The target is the DUF6314 domain-containing protein from a Solirubrobacterales bacterium.

Target sequence: MTVDPVTYFPGKWTFERKIRDRLAMVDGKAHGTATFTIEGGGLRWLESARLEIGEADTRASRELWIRPDPSVSSGWRVHFDDGRPFHPLELGDGEPEVTHPCRDDLYEGSIAIDGENLFRTSWTVRGPRKDQSIETTYRRISESGSPGLYLTDSRKEI

Starting binder sequence: NDLNDDDIFEVVLRNKGQGLIVTGRLNRKELKALLTLFLGRAPLPYDPLEEVRAKVDKMKKGKLYRFDFPDPDDVTIEIYKEE

The predicted pose of the binder on its target:
């Protein structure tokens, strides 16, 4: 893994998400925006989406955090909003490992970086009554490449 | 016995532990699909999906129904069947 999360992720991204439930044979799609903000040595990861279920008007929001974690080979871990650990942040083509079977379920995921302006996530959950996959493609919003390094550091120019 | 596919439901689904909120206004089929997709990835005991889905067909118009699954993520589901 060669990507530093606090250099790569900050800014705004659009995303498209596909959710497939293989037991119930139900598919869902979503699209929206994600914003990563540097806070407290890590990243706040906010998502806002519309769910495309039939003709319904359905919205979703989610908050995650990426925090330093020296016990993970990448040095970073994704956390839920309530502070509980979620999964190691493994970037690149490696196989991610979710270390928390929850009851009888297994969560597995990956994050793949594809250049400066695109990354993908892939998640599965499997258990006695669960078989779901979630695939998301994130694309950087083009205007975000300039402002953070230039506009916010006028007083910190050493 | 015959259920009206045009019935409309307003929902708020929260997984507080994961910071996830889903809201919508849906017909019966759409609501059942949403519940499947939302609950199918939540770390809950395996029967909450069936409990909520089974109740949808028994809901009365003008009533708000609430389901609470506190362990481990503090999941709440509120469904209002429109008049």
């Amino acid at each position: 893994m060669t990507v530093d999360p606090v250099t790569y992720f900050p800014g705004k991204w659009t995303f498209e998400r596909k959710i497939r439930d293989r037991l119930a044979m139900v598919d869902g799609k979503a699209h929206g925006t994600a914003t990563f903000t540097i806070e407290g040595g890590g990243l706040r990861w906010l998502e806002s989406a519309r769910l495309e279920i039939g003709e319904a008007d359905t919205r979703a929001s989610r908050e995650l955090w990426i925090r330093p974690d020296p016990s993970v080979s990448s040095g970073w871990r994704v956390h839920f909003d309530d502070g509980r650990p979620f999964h190691p942040l493994e970037l690149g083509d490696g196989e991610p490992e979710v270390t928390h079977p929850c009851r009888d379920d297994l969560y597995e995921g990956s994050i793949a970086i594809d250049g400066e302006n695109l990354f993908r996530t892939s998640w599965t959950v499997r258990g006695p009554r669960k078989d779901q996959s979630i695939e998301t493609t994130y694309r950087r919003i083009s205007e975000s490449g300039s402002p953070g390094l230039y506009l916010t550091d006028s007083r910190k120019e050493i | 016995n015959d259920l009206n596919d045009d019935d409309i439901f307003e929902v708020v689904l929260r997984n507080k532990g994961q910071g996830l909120i889903v809201t919508g206004r849906l017909n019966r089929k759409e609501l059942k699909a949403l519940l499947t997709l939302f609950l199918g990835r939540a770390p809950l005991p395996y029967d909450p999906l069936e409990e909520v889905r089974a109740k949808v067909d028994k809901m009365k118009k003008g009533k708000l129904y609430r389901f609470d699954f506190p362990d481990p993520d503090d999941v709440t589901i509120e469904i209002y069947k429109e008049e």

All structures and binding outcomes here are computed predictions, not laboratory measurements.

## Design 1

What is the predicted verdict on G19Y/A42M in the starting binder? No real change, so the start remains the working design. Y19 keeps its backbone hydrogen bond to target E63 and adds packing against E63 and D81. M42 bonds to target K130 but no longer to Y107, so gain and loss may cancel.

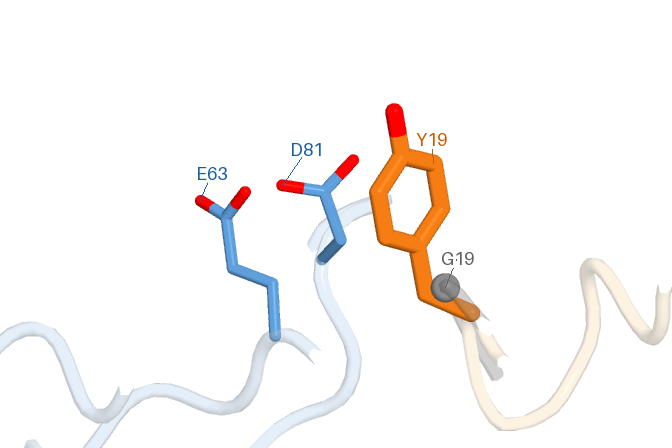
G19Y beside target E63 and D81, with the old side chain gray, the new one orange and target residues blue. In every panel, a dashed line is a polar contact in that particular model; the description keeps to bonds found in a majority of the models.

## Design 2

Is L34I/L37V/R41M/Y46T predicted to enhance affinity, reduce it or leave it alone? To reduce it, and the mutations are dropped. On the binder's first helix, I34 loses target T58, and the shorter V37 keeps only target V26. Loop residue 41 loses its backbone bond to target Y107, while T46 still meets R129. Thinner helix packing may contribute.

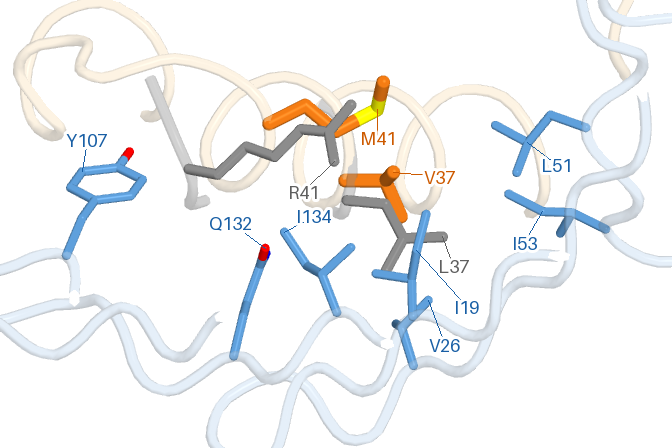
L37V and R41M with target I19, V26, L51, I53, Y107, Q132 and I134.

## Design 3

What is the computed binding outcome of E30D/L34M/Y46E/D73E? A reduction, so the start stands. The shorter D30 hydrogen-bonds to the backbone of target E55 but no longer to A56, suggesting that reach matters. M34 loses target T58, E46 leaves R129, and E73 gives up a salt bridge with R84.

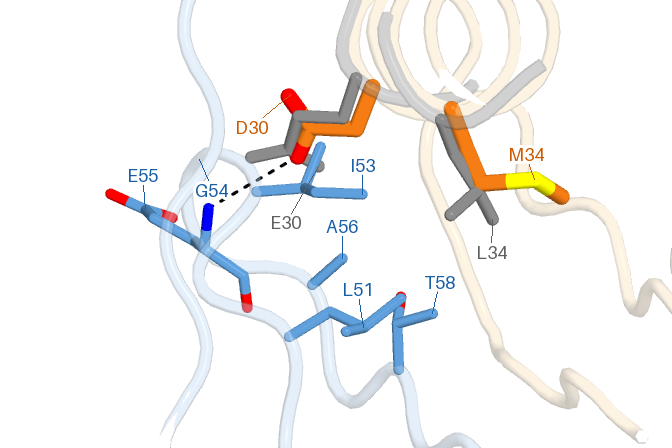
E30D and L34M with target L51, I53 to A56, and T58.

## Design 4

Does V22L/E30V give a better, worse or equivalent binder in the prediction? A worse one, which is set aside. L22, on the binder's pairing strand, adds packing against target T58 and A60. Valine's side chain cannot hydrogen-bond, however, and the loss of E30's bonds to the target's E55 and A56 backbone plausibly outweighs that gain.

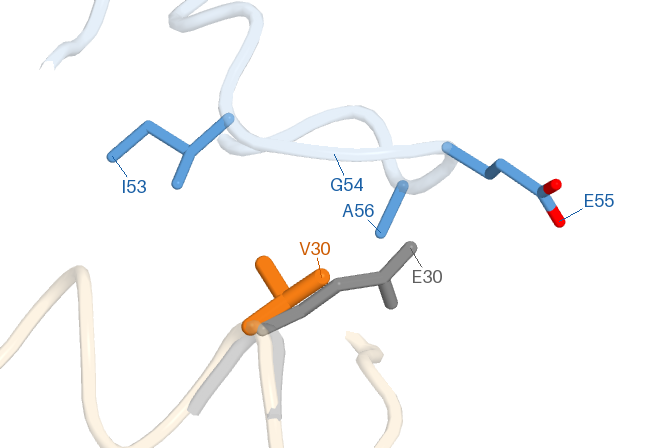
E30V with target I53, G54, E55 and A56.

## Design 5

Is G17A/L37H expected to impair binding? No, predicted binding improves, and this becomes the working design. Loop residue 17, previously only grazing the target, now packs against Y107. Histidine's ring at 37 rests on target I19 and I53, giving up leucine's contacts with V26, D27 and Q132. The binder also shifts position, so either mutation could be responsible.

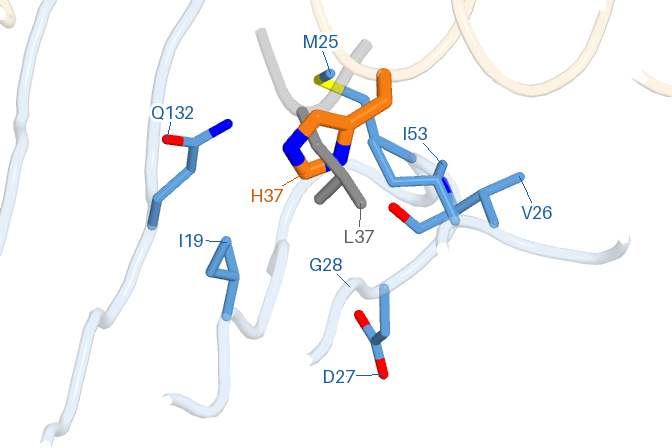
L37H with target I19, M25 to G28, I53 and Q132.

## Design 6

Is E30Q/D73G predicted to bind more tightly than the working design? No, about as tightly, and it is not kept. Q30 adds a hydrogen bond to the backbone of target E55. G73 loses a salt bridge with target K130 but also escapes a like charge at D105, possibly an even trade.

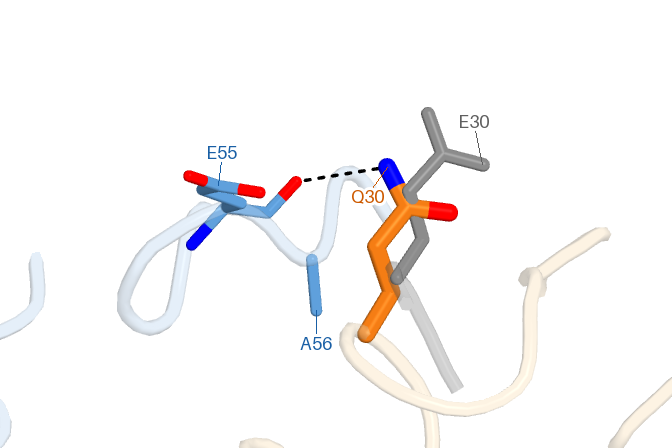
E30Q beside target E55 and A56.

## Design 7

What is the modelled verdict on T23Y/F38S/G40V/P72H? Much weaker binding, so the working design stays. The small, polar S38 abandons phenylalanine's packing on target L51 and I53, a plausible cost, and the binder shifts. Y23 retains backbone pairing with target R59, V40 only brushes L51, and H72 leaves D105.

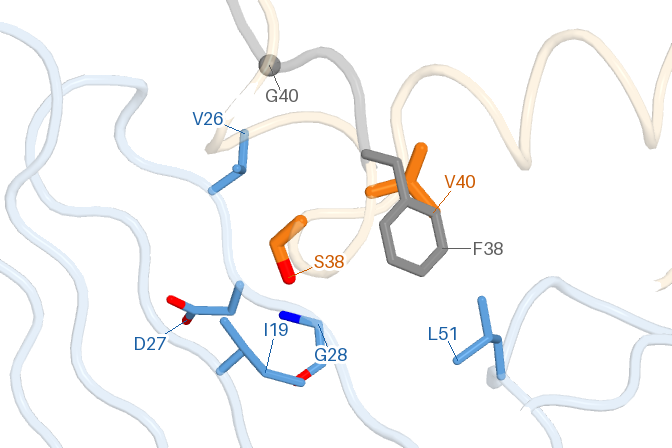
F38S and G40V with target I19, V26 to G28, and L51, the old binder laid onto the new pose.

## Design 8

How does the prediction class K16R/E30Q/A33Q/K60E: affinity-enhancing, reducing or neutral? Affinity-enhancing, and all four are carried forward. Loop residue R16 adds a salt bridge with target D82. Q30 and Q33 both hydrogen-bond to the backbone of target E55, and neutral amides suit this acidic neighborhood. Elsewhere, H37 gains a bond to target D21, while E60 makes no lasting contact. No mutation is tested alone.

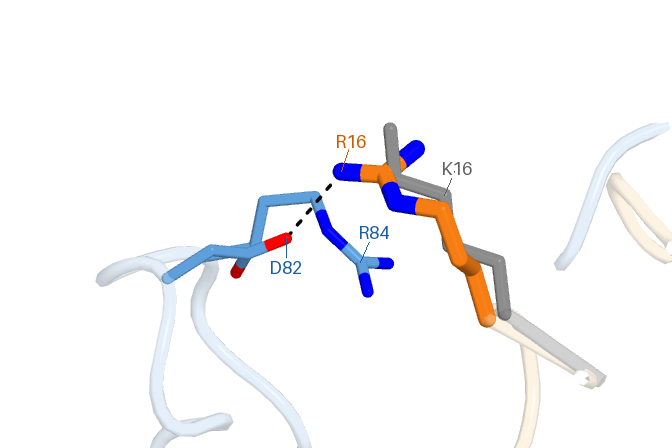
K16R beside target D82 and R84.

## Design 9

What binding outcome is predicted for Q30E/L34N? A large reduction, and both are discarded. E30 loses glutamine's contacts with target E55, and the polar N34 keeps I53 but loses T58 as the binder moves. Earlier working designs accommodate E30, which casts suspicion on N34 or the combination.

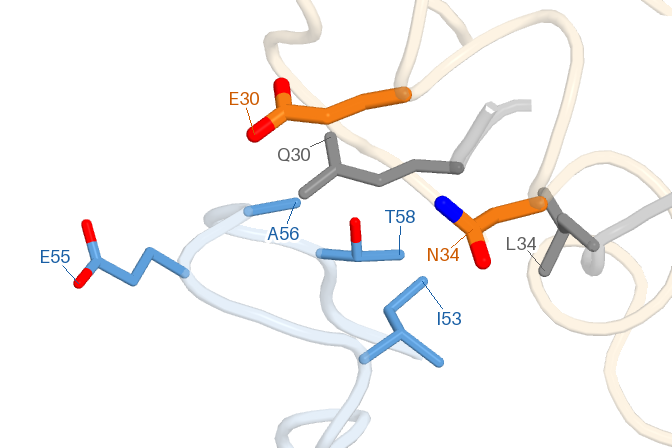
Q30E and L34N with target I53, E55, A56 and T58.

## Design 10

Is R16K/Q33E/A42P/P72V modelled as better, worse or equivalent? Equivalent, leaving the working design unchanged. K16 loses the salt bridge to target D82, which therefore seems dispensable. E33 keeps its bond to the target's E55 backbone despite their like charges. P42 and V72 lose contact with the target at no evident net cost.

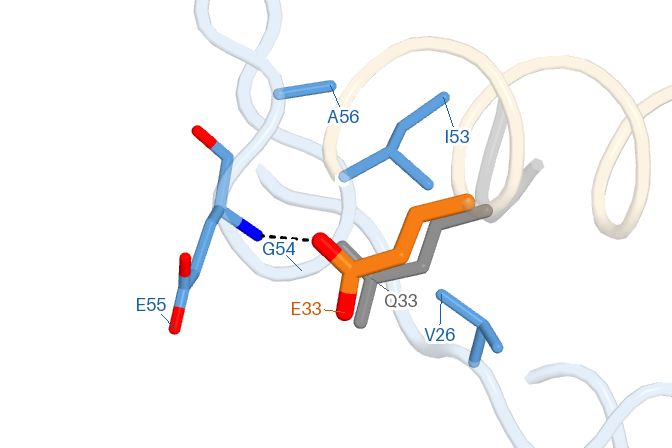
Q33E with target V26 and I53 to A56.

## Design 11

Does T36S/E51I impair predicted binding? No, it is left intact, though neither mutation is adopted. Without threonine's methyl group, S36 only skims target A24, apparently a minor contact. Position 51, on the binder's second helix, holds no target contact before or after.

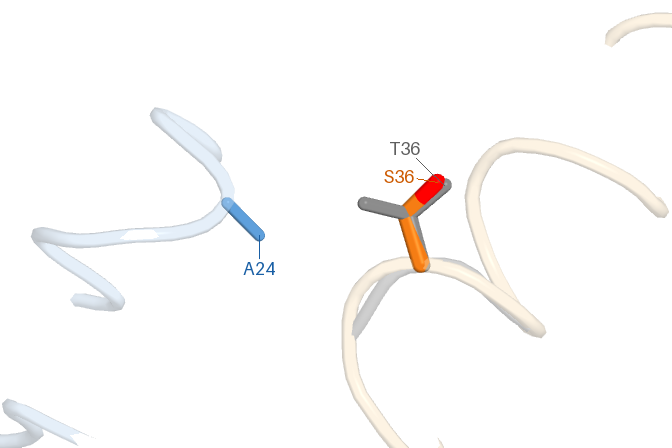
T36S beside target A24.

## Design 12

Is I21L/L26Y/F38M/G40Q expected to bind more tightly than the working design? No, far less tightly, and it is dropped. L21 retains backbone pairing with target S61, Y26 adds a hydrogen bond to T58, and Q40 grazes A24. M38 loses target L51, while binder Q18 and L34 also shed contacts. Removing the ring at 38 is again a suspect.

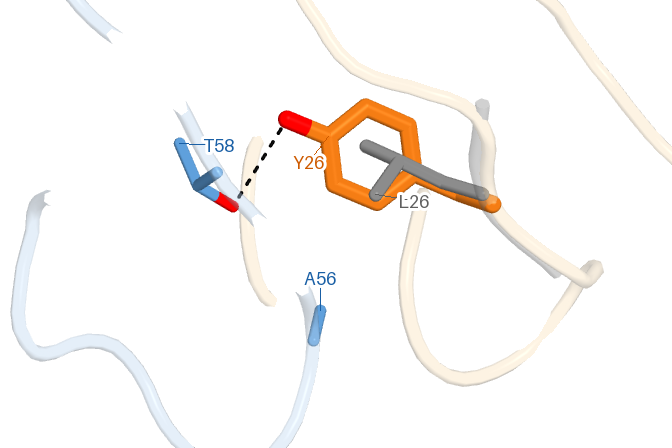
L26Y with target A56 and T58, the old binder laid onto the new pose.

## Design 13

What is the computed verdict on P43V/R53M? Favorable: stronger predicted binding, making this the working design. Loop residue V43 packs against target R129, which proline hardly reached, perhaps using arginine's hydrocarbon stem. Binder H37 also gains contacts with target D21 and Q132. M53 stays clear of the target, though an indirect effect is possible.

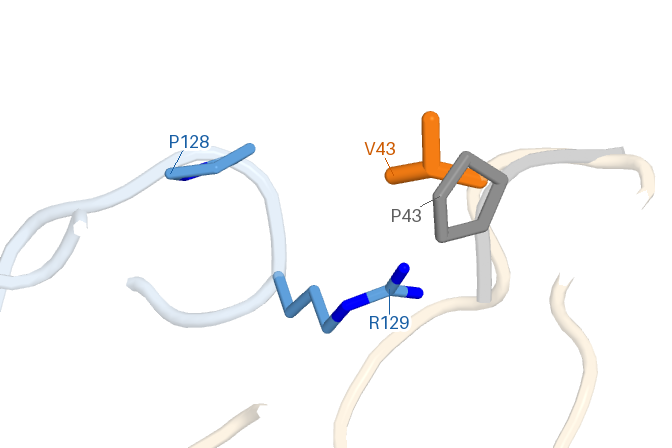
P43V beside target P128 and R129.

## Design 14

Is N15Q/I21V/R41A/A42L affinity-enhancing, reducing or neutral in the model? Strongly affinity-reducing, so it is not retained. R41 packs on target L23 and R129 and hydrogen-bonds to P128 and R129. Alanine replaces all this with a backbone bond to K130, probably the main loss. V21 still pairs with target S61, while Q15 and L42 offer little or no contact.

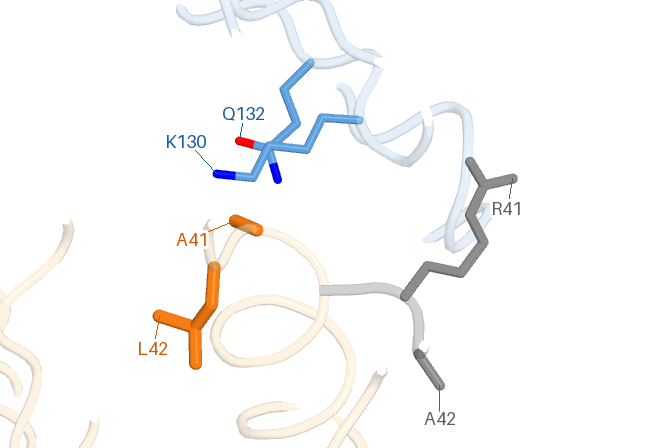
R41A and A42L with target K130 and Q132, the old binder laid onto the new pose.

## Design 15

What is the expected binding outcome of V22T/R41M? A large reduction, and the working design holds. M41 is long but lacks arginine's charged, hydrogen-bonding tip, and it loses the target's P128 and R129. The more polar T22 loses target L51. The binder shifts, pulling its R16 off target D82 and R84.

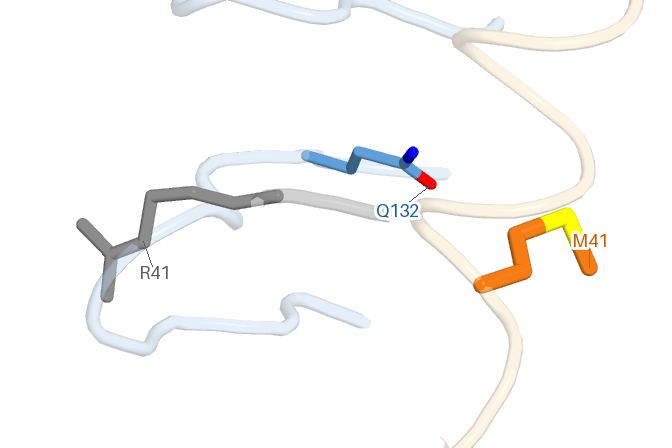
R41M near target Q132, the old binder laid onto the new pose.

## Design 16

Is Q30A/L34K predicted to be better, worse or equivalent? Far worse, and it is discarded. The model cannot place this binder reliably, so its contacts are unknown. Presumably alanine forfeits the hydrogen bond to target E55, while lysine brings a charge to where leucine packed on target I53 and T58.

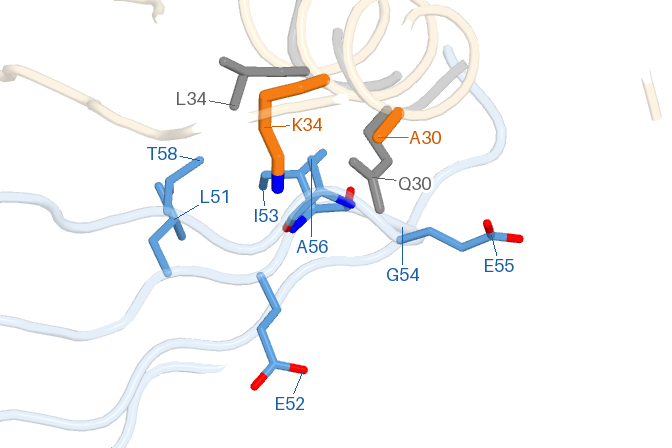
L34K and Q30A with target L51 to A56 and T58, the variant laid onto the earlier design's pose.

## Design 17

Does V12T/R14K/R16K/P72V impair binding in the prediction? No, it is essentially unchanged, and the working design stays. Positions 12 and 14, on the binder's first strand, make no lasting target contact. K16 again loses target D82 but keeps R84, and V72 retains R129 while losing K130.

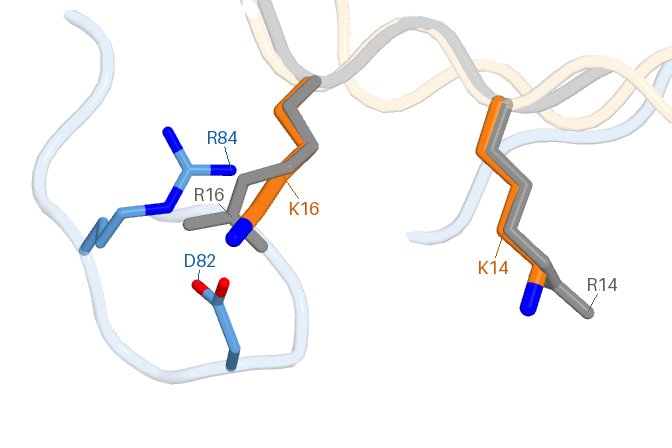
R16K and R14K with target D82 and R84.

## What the target wants

The best overall is design 13, which carries K16R/G17A/E30Q/A33Q/L37H/P43V/R53M/K60E. It is predicted to bind far better than the start, with a confidently modelled interface.

Final sequence: NDLNDDDIFEVVLRNRAQGLIVTGRLNRKQLKQLLTHFLGRAVLPYDPLEEVMAKVDKMEKGKLYRFDFPDPDDVTIEIYKEE

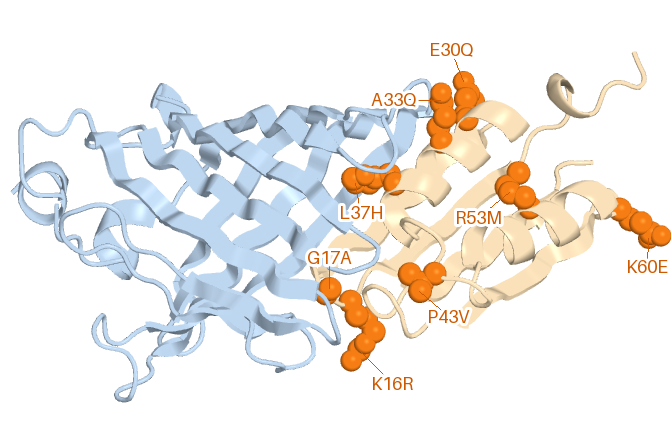
The final complex, with the target pale blue, the binder pale orange and side chains that differ from the start as orange spheres.

The predictions favor a binder strand whose residues 21 and 23 pair with the backbone of target S61 and R59. Beside it, hydrophobic V22, L26, L34 and F38 cover target L51, I53, A56 and T58. Binder position 30 appears to need a long hydrogen-bonding side chain, such as glutamine, for the target's E55 backbone, with glutamine or glutamate at 33.

The favored design also has alanine at 17 against target Y107, histidine at 37 between target D21, I53 and Q132, and arginine at 41 and valine at 43 against target R129. Position 16 accepts arginine or lysine.

The predictions argue against replacing binder L34, F38 or R41, altering I21 or V22, or shortening residue 30. Every design that does so fares worse, although each carries several mutations, so individual blame remains an inference.